# Redesigning a minibinder for a T5 Orf172 domain protein

The target is the bacteriophage T5 Orf172 DNA-binding domain-containing protein from Alphaproteobacteria, possibly just one domain of it.

Target sequence: MATVYVLTNPAFENYVKIGRTTNLVQRLRQLDNTSVPLPFRCVYAVEVEDEAEVEKLVHQAFADHRTRTTREFFEIDPQRVIAALKLTRGLDVTPKGDIAEDEEGIKALEKATRRPRKTFKLTDAGLKIGDIINYSNNEKITAQVVSEKKILFESEETSLSKSALKLLHRDGYTWLCCTNSLVSGIHVVNPAW

Starting binder sequence: GSDDEDDMTVAFLGPDGTVREYSRSEIVALIQQKGIDNLTPIEKLALAFLFGSGRTPEELQELFPEISRREIIMMLMMVNEFQEMLDEAQ

Computed backbone of the complex, before any changes:
């Protein structure tokens, strides 16, 4: 029993690596070496009896997407490769978290894969400079739109988030940075917001 | 499961020292109970954070057809600004 895997890397956008290994964790750490700026992310891994044959067939199936015949990189949507590998009906052994040479590599990968969301402007919400907005339907607290991203709130040019946090704090509430347990510092009380 | 979204919560320390923690299911229940317009400021902030992170305006509109497009865009602006502040606060 061995593993066929599908890897992505933010440094190589639109490419997937399709390979095989007998030790997935060790392989992922080895691939995080000085020749790459970021670790690989394993997006799918399946345990099969004949991993060499499975890898060969998948490489053949997607050969027209292969960048170099001496490399295991394919310019293709990873979901297509994952779908093909699911035909094996093997055991899904995809790691739950990222695996890299060190913790710094894991954090770098997390930051790089958190692509900036589309930036939104107040004009995208249908607001115009000069418009008055209210905080909550039952609030008498207002702000005036002064630019695409800024408001005038209590005589201060600020943002929607900063003004909302100021109001939250004025009501005696402190935002605790608590998502799931993977965010270190659960209940970290940070300044002002 | 792989559904970190189901485990996701946000918490606030209240003025009396109690912690108020909201999950996605609790926010949905609050919306069903009293409607989006009657959510408190911290409940609306919890909604924005719990549902706005990693979603498009179209995805949010499908989840909450009763929320106006204006409010959806403002929620996404707040979530993006909040994430930027977290990234800058090292």
């Amino acid at each position: 029993m061995a593993t066929v895997y599908v890897l992505t890397n933010p440094a190589f956008e639109n490419y997937v690596k399709i390979g095989r290994t007998t030790n997935l964790v060790q392989r992922l750490r080895q691939l995080d070496n000085t020749s790459v700026p970021l670790p690989f992310r394993c997006v799918y891994a399946v345990e099969v009896e004949d991993e060499a044959e499975v890898e060969k067939l998948v490489h053949q199936a997607f050969a027209d997407h292969r960048t170099r015949t001496t490399r295991e990189f394919f310019e293709i949507d990873p979901q297509r490769v994952i779908a093909a590998l699911k035909l094996t009906r093997g055991l899904d052994v995809t790691p739950k978290g990222d695996i890299a040479e060190d913790e710094e590599g894991i954090k770098a990968l997390e930051k790089a894969t958190r692509r900036p969301r589309k930036t939104f402007k107040l004009t995208d919400a249908g607001l115009k400079i000069g418009d008055i907005i209210n905080y909550s339907n039952n609030e008498k607290i207002t702000a005036q739109v002064v630019s695409e991203k800024k408001i005038l709130f209590e005589s201060e040019e600020t943002s929607l988030s900063k003004s909302a946090l100021k109001l939250l704090h004025r009501d005696g509430y402190t935002w605790l940075c608590c998502t799931n347990s993977l965010v270190s510092g659960i209940h970290v009380v940070n300044p002002a917001w | 499961g792989s559904d970190d979204e189901d485990d996701m919560t946000v918490a606030f320390l209240g003025p009396d020292g109690t912690v108020r923690e909201y999950s996605r299911s609790e926010i949905v229940a609050l919306i069903q109970q009293k409607g989006i317009d009657n959510l408190t400021p911290i409940e609306k902030l919890a909604l924005a954070f719990l549902f706005g992170s990693g979603r498009t305006p179209e995805e949010l509109q499908e989840l909450f057809p009763e929320i106006s497009r204006r409010e959806i865009i403002m929620m996404l602006m707040m979530v993006n600004e909040f994430q930027e502040m977290l990234d800058e606060a090292q």

All structures and binding effects here are predicted by computer, not measured in a laboratory.

## 1. A11P and I73M

In this candidate, A11P with I73M renders the binder less sticky toward the target, as predicted. Binder A11, in strand 1, makes a backbone hydrogen bond with target L176, while I73, in helix 4, rests against target F120, D124 and A125. The candidate has no reliable pose, so neither replacement can be singled out. The starting design remains the running best.

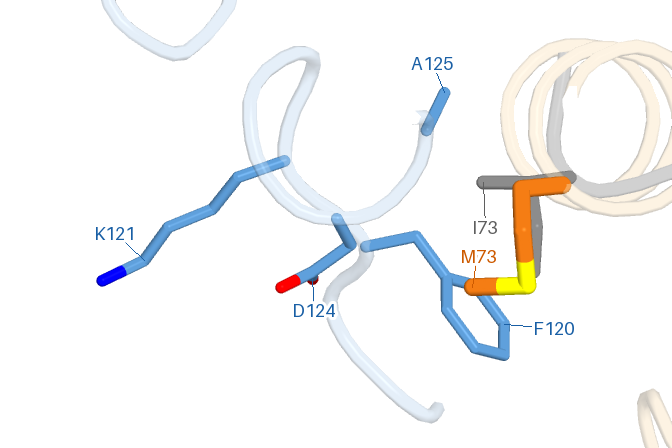
I73M beside target F120, D124 and A125, with the old side chain gray, the new one orange and target residues blue. Throughout, dashed lines are the polar contacts of just the one model drawn; the text counts only contacts that most of the models share.

## 2. E21D and L45E

Applied to the running best, E21D with L45E is predicted to disfavor binding. Binder E21, in strand 2, only grazes target C178, but L45, in helix 2, lies against target W175. No dependable pose emerges. Burying a charge beside that aromatic ring could be costly, though the pair leaves this unproven.

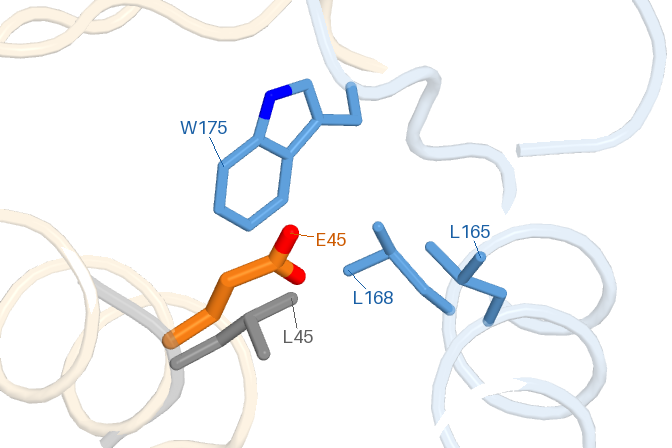
L45E overlaid on the earlier pose, near target L165, L168 and W175.

## 3. A11P and F82M

Scored A11P with F82M. Verdict: a predicted gain. Proline has no backbone NH to donate, yet binder P11 keeps the backbone hydrogen bond and packing with target L176. In helix 4, M82 retains the phenylalanine's contact with target W175 but gives up W193. Nearby, binder M85 picks up target L165, while F49 leaves W175.

Flexible methionine may fit better here, and proline may stiffen the strand, but the credit cannot be divided. Both replacements enter the running best.

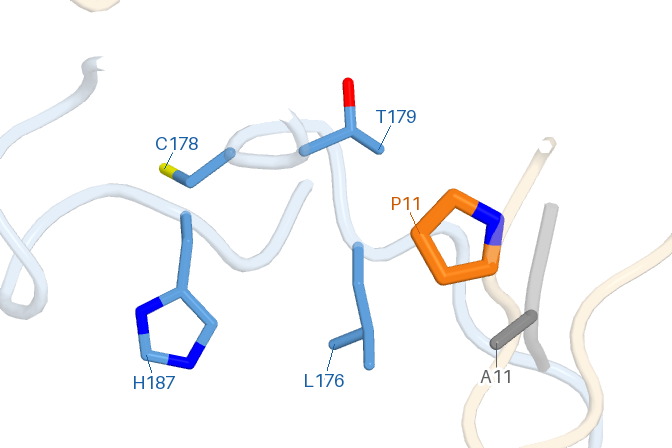
A11P near target L176, C178, T179 and H187.

## 4. N80R and E81R

N80R with E81R makes the modelled binder far less sticky. In helix 4, binder N80 hydrogen-bonds to target R117 and the K118 backbone, and E81 to target S159 and S161. The candidate finds no convincing pose. Long, positive arginines probably suit neither the basic loop nor the serines, whose hydrogen bonds glutamate can accept.

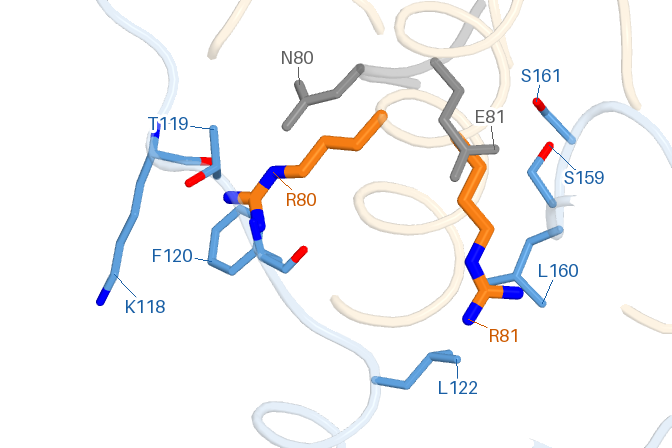
N80R and E81R overlaid on the earlier pose, near target K118, F120, S159 and S161.

## 5. L39A and L45E

Applied to the running best, L39A with L45E strongly disfavors predicted binding. Binder position 39, in a loop, has no lasting target contact either way. L45 brushes target L165 and L168, whereas E45, in a shifted pose, forms a salt bridge with target K107, touches V183 and sits near the like charge of E103.

Binder P11 loses target L176, and F12 loses W175. Both candidates carrying L45E fare worse, suggesting that this position needs a nonpolar side chain.

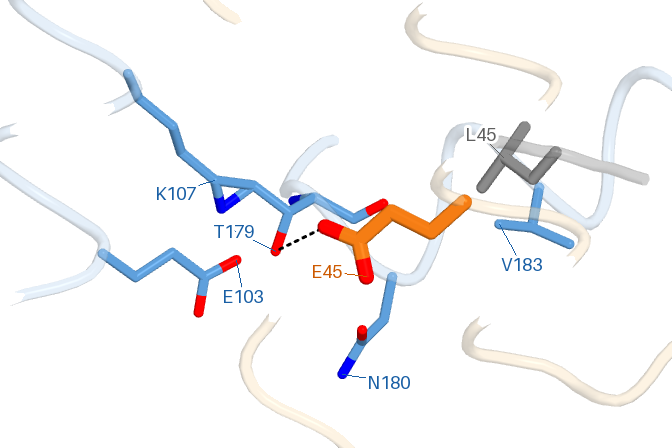
L45E near target E103, K107 and V183, with the old binder laid onto the new pose.

## 6. P57I and M82G

Scored P57I with M82G. Verdict: a large predicted loss. Binder P57, in helix 3, leans on target F120, and M82 on target W175. No trustworthy pose remains. Glycine removes a packing side chain and tends to destabilize helices, a plausible cause, although P57I may also contribute.

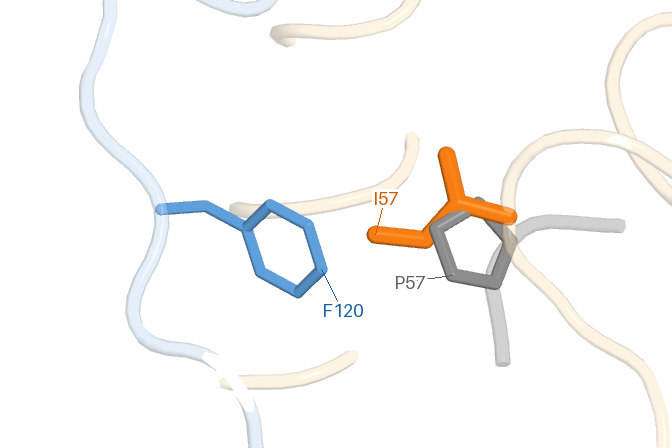
P57I overlaid on the earlier pose, beside target F120.

## 7. V10L

In the prediction, V10L leaves the binder about as sticky as before. In strand 1, binder V10 hardly reaches target W175, and the longer leucine settles against it. Elsewhere, binder N80 loses its hydrogen bond to target R117. The added packing brings no clear benefit, so V10 stays.

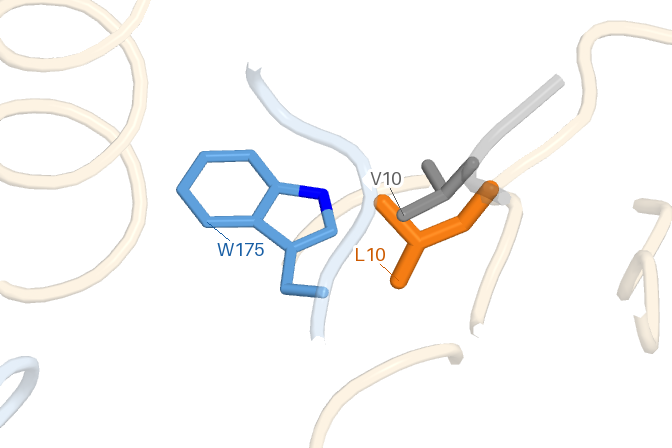
V10L beside target W175.

## 8. M77V

Applied alone, M77V is predicted to favor binding. In helix 4, binder M77 touches target F120, K121, L122 and L160, and valine keeps all but L122. Binder M74 gains target L127 and L13 gains I186, while N80 trades its contacts with target R117 for a hydrogen bond to the F120 backbone.

A compact nonpolar side chain may let the helix seat more comfortably. M77V joins the running best.

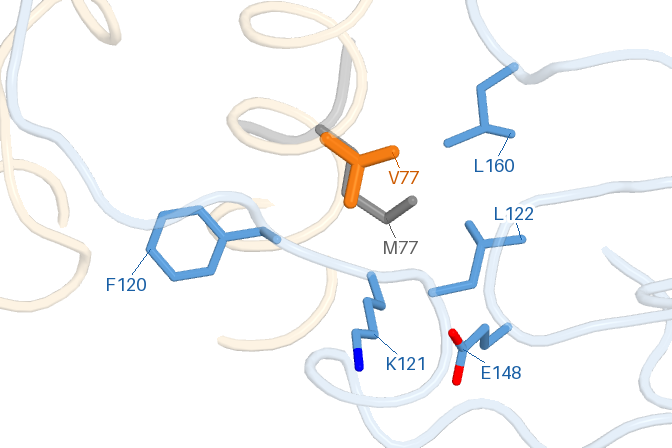
M77V among target F120, K121, L122 and L160.

## 9. M8Q and V77S

Scored M8Q with V77S. Verdict: a large predicted loss. Binder position 8 lies in a loop and makes no persistent target contact as either residue. S77 hydrogen-bonds to the backbone of target F120 but abandons valine's packing against F120, K121 and L160. That exchange is the likelier cause: position 77 seems to need nonpolar bulk, even if less than methionine supplies.

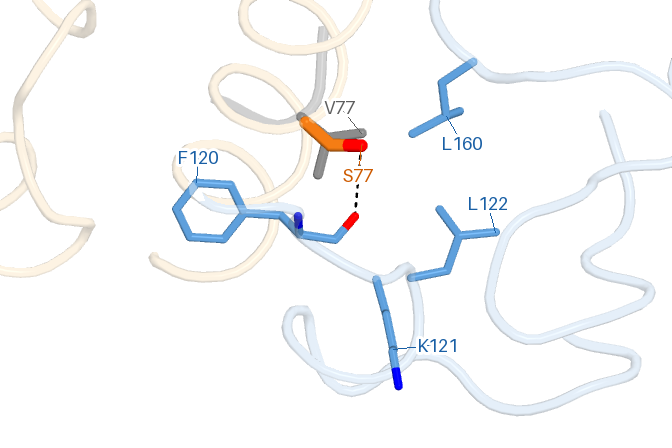
V77S among target F120, K121, L122 and L160.

## 10. I42V and L45F

Together, I42V and L45F render the binder stickier in the model. Both sit in helix 2. Binder V42 keeps target Y173 but releases L168, while F45 extends leucine's contact with target L165 to include L168 and W175. Binder V10 also gains target W175, and F12 gains Y173.

The smaller valine may make room for the ring to fill this hydrophobic patch, though neither replacement is tested alone. Both are carried into the running best.

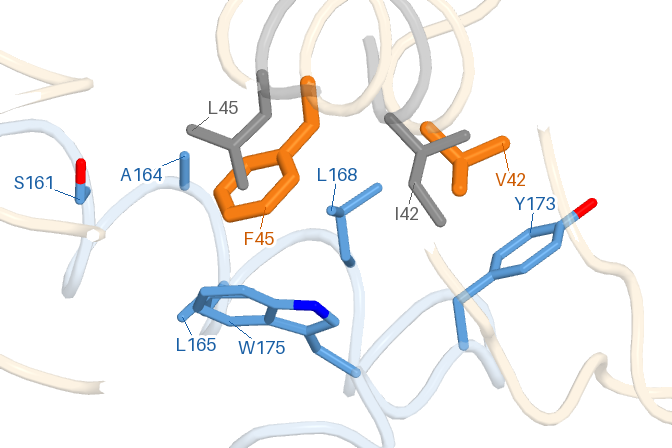
I42V and L45F near target L165, L168, Y173 and W175.

## 11. F45L and M74F

Applied to the running best, F45L with M74F is expected to disfavor binding sharply. Back as leucine, binder position 45 holds target L165 and L168 but loses W175. In helix 4, F74 keeps methionine's contacts with target L127 and L160, drops I133 and adds L122 and A125. The missing ring at 45, a rigid ring crowding 74, or both could be responsible.

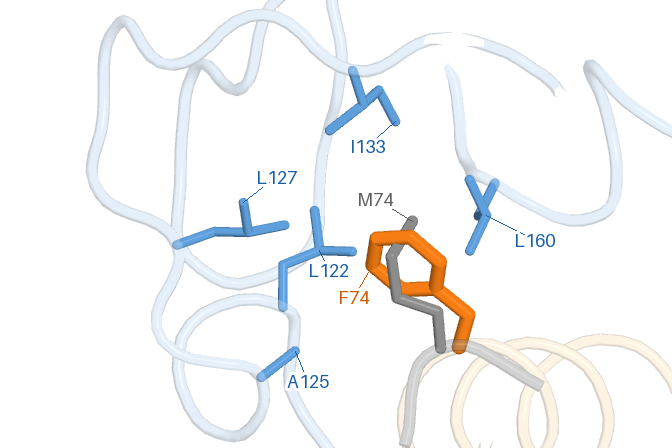
M74F among target L122, A125, L127, I133 and L160.

## 12. M74L

Scored M74L. Verdict: predicted to be roughly neutral. Binder M74 reaches target L127, I133 and L160, whereas the shorter leucine touches only A125. The contacts do not explain why this costs so little. The running best keeps methionine.

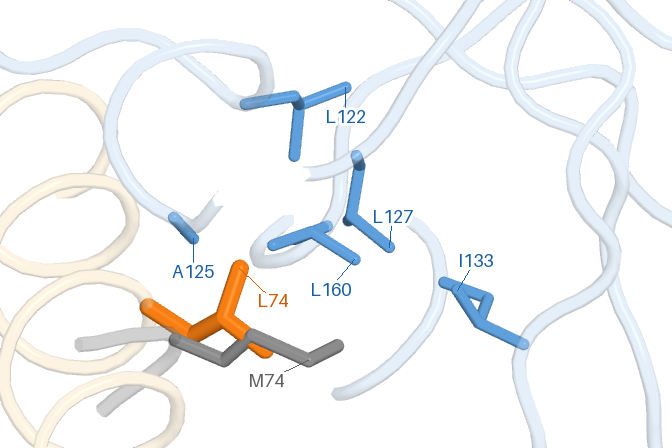
M74L near target A125, L127, I133 and L160.

## 13. P11L and R70K

With P11L and R70K, the binder's predicted stickiness hardly changes. Binder L11 preserves the backbone hydrogen bond and packing with target L176 but loses C177. In helix 4, K70 lies against target A125 and L127 without arginine's hydrogen bond to the A125 backbone. Neither proline nor that arginine bond appears essential, and the running best is unchanged.

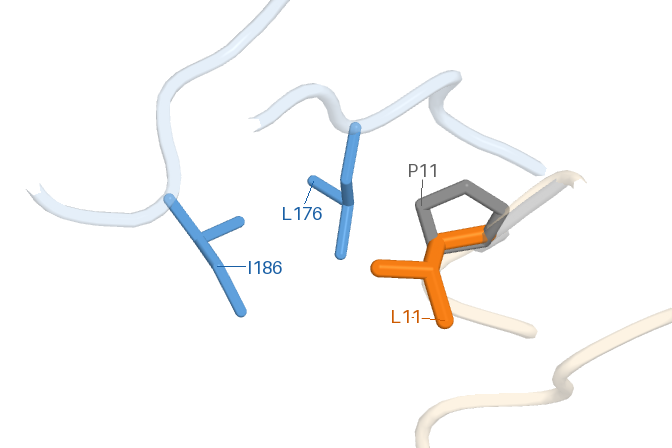
P11L near target L176 and I186, with the old binder laid onto the new pose.

## 14. V10Y and L39K

Applied to the running best, V10Y with L39K heavily disfavors computed binding. Binder V10 rests on target W175, and the L39 backbone hydrogen-bonds to target N137. The candidate adopts a different pose, in which neither new residue keeps a stable target contact. Tyrosine may be too bulky where valine and leucine fit, but the lysine could share the blame.

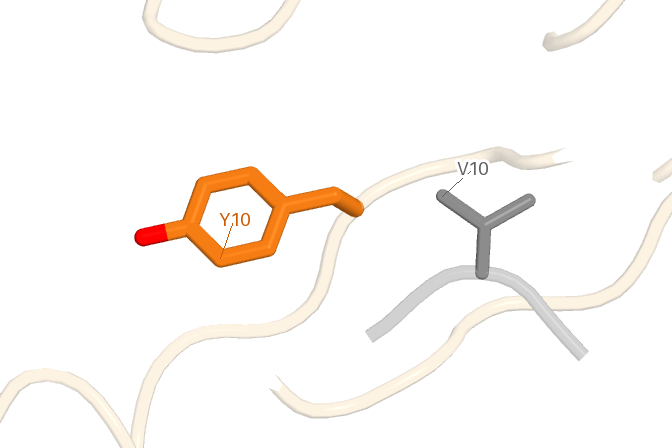
V10Y with the old binder laid onto the new pose and no target residue close enough to draw.

## 15. M74L and Q83E

Scored M74L with Q83E. Verdict: about neutral in the prediction. Binder L74 again touches only target A125. In helix 4, Q83 skims target R114, while E83 forms a salt bridge with target R117. Binder L39 loses its hydrogen bond to target N137. Since M74L alone is also about neutral, the salt bridge seems to add little, perhaps because water competes for the charges. Neither replacement is kept.

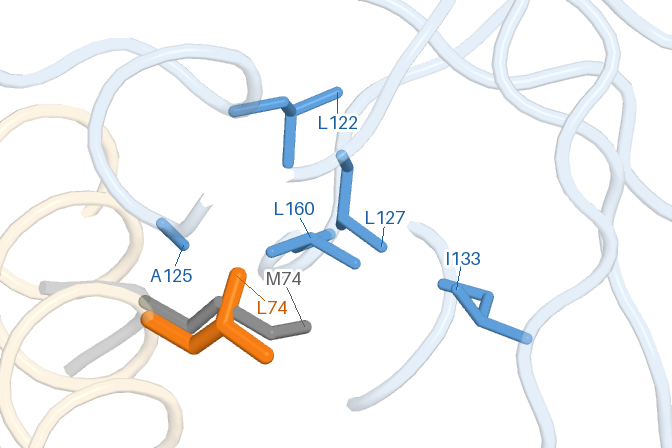
M74L near target L122, A125, L127, I133 and L160.

## What this target wants from a binder

The overall best is candidate 10, carrying A11P, I42V, L45F, M77V and F82M. It is predicted to bind far better than the starting design, with a confidently modelled interface.

Final binder sequence: GSDDEDDMTVPFLGPDGTVREYSRSEIVALIQQKGIDNLTPVEKFALAFLFGSGRTPEELQELFPEISRREIIMMLVMVNEMQEMLDEAQ

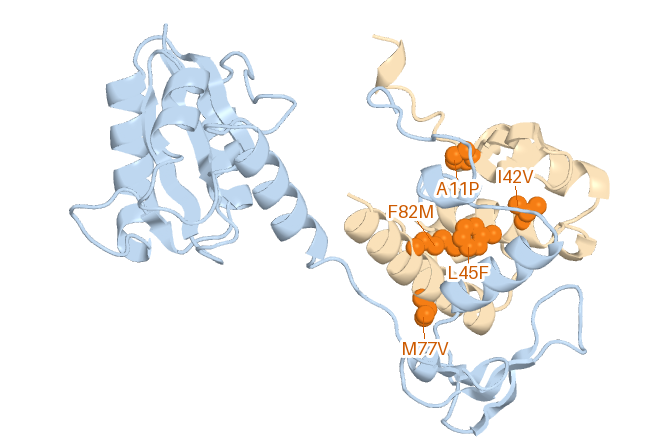
The final complex, with the target pale blue, the binder pale orange and side chains that differ from the start shown as orange spheres.

The predictions favor nonpolar packing around target L165, L168, Y173 and W175. Binder F45, paired with the smaller V42, covers this patch alongside F12, M82 and M85. Position 10 accepts valine or leucine. The backbones of binder residues 11 and 13 hydrogen-bond to target L176 and T174, with proline or leucine tolerated at 11.

Against target F120 and L160, the predictions favor compact, nonpolar valine at binder position 77. Binder P57, I73 and L76 also cover F120, and position 74 takes methionine or leucine. The models retain polar anchors from binder E81 to target L160 and S161, and from binder K44 to target S136 and N137.

The predictions argue against glutamate at binder position 45, arginines at 80 and 81, serine at 77, glycine at 82, and aromatic rings at 10 or 74, although each appears only in paired replacements. A new hydrogen bond or salt bridge is not enough to improve predicted binding here, especially when hydrophobic packing is lost along the way.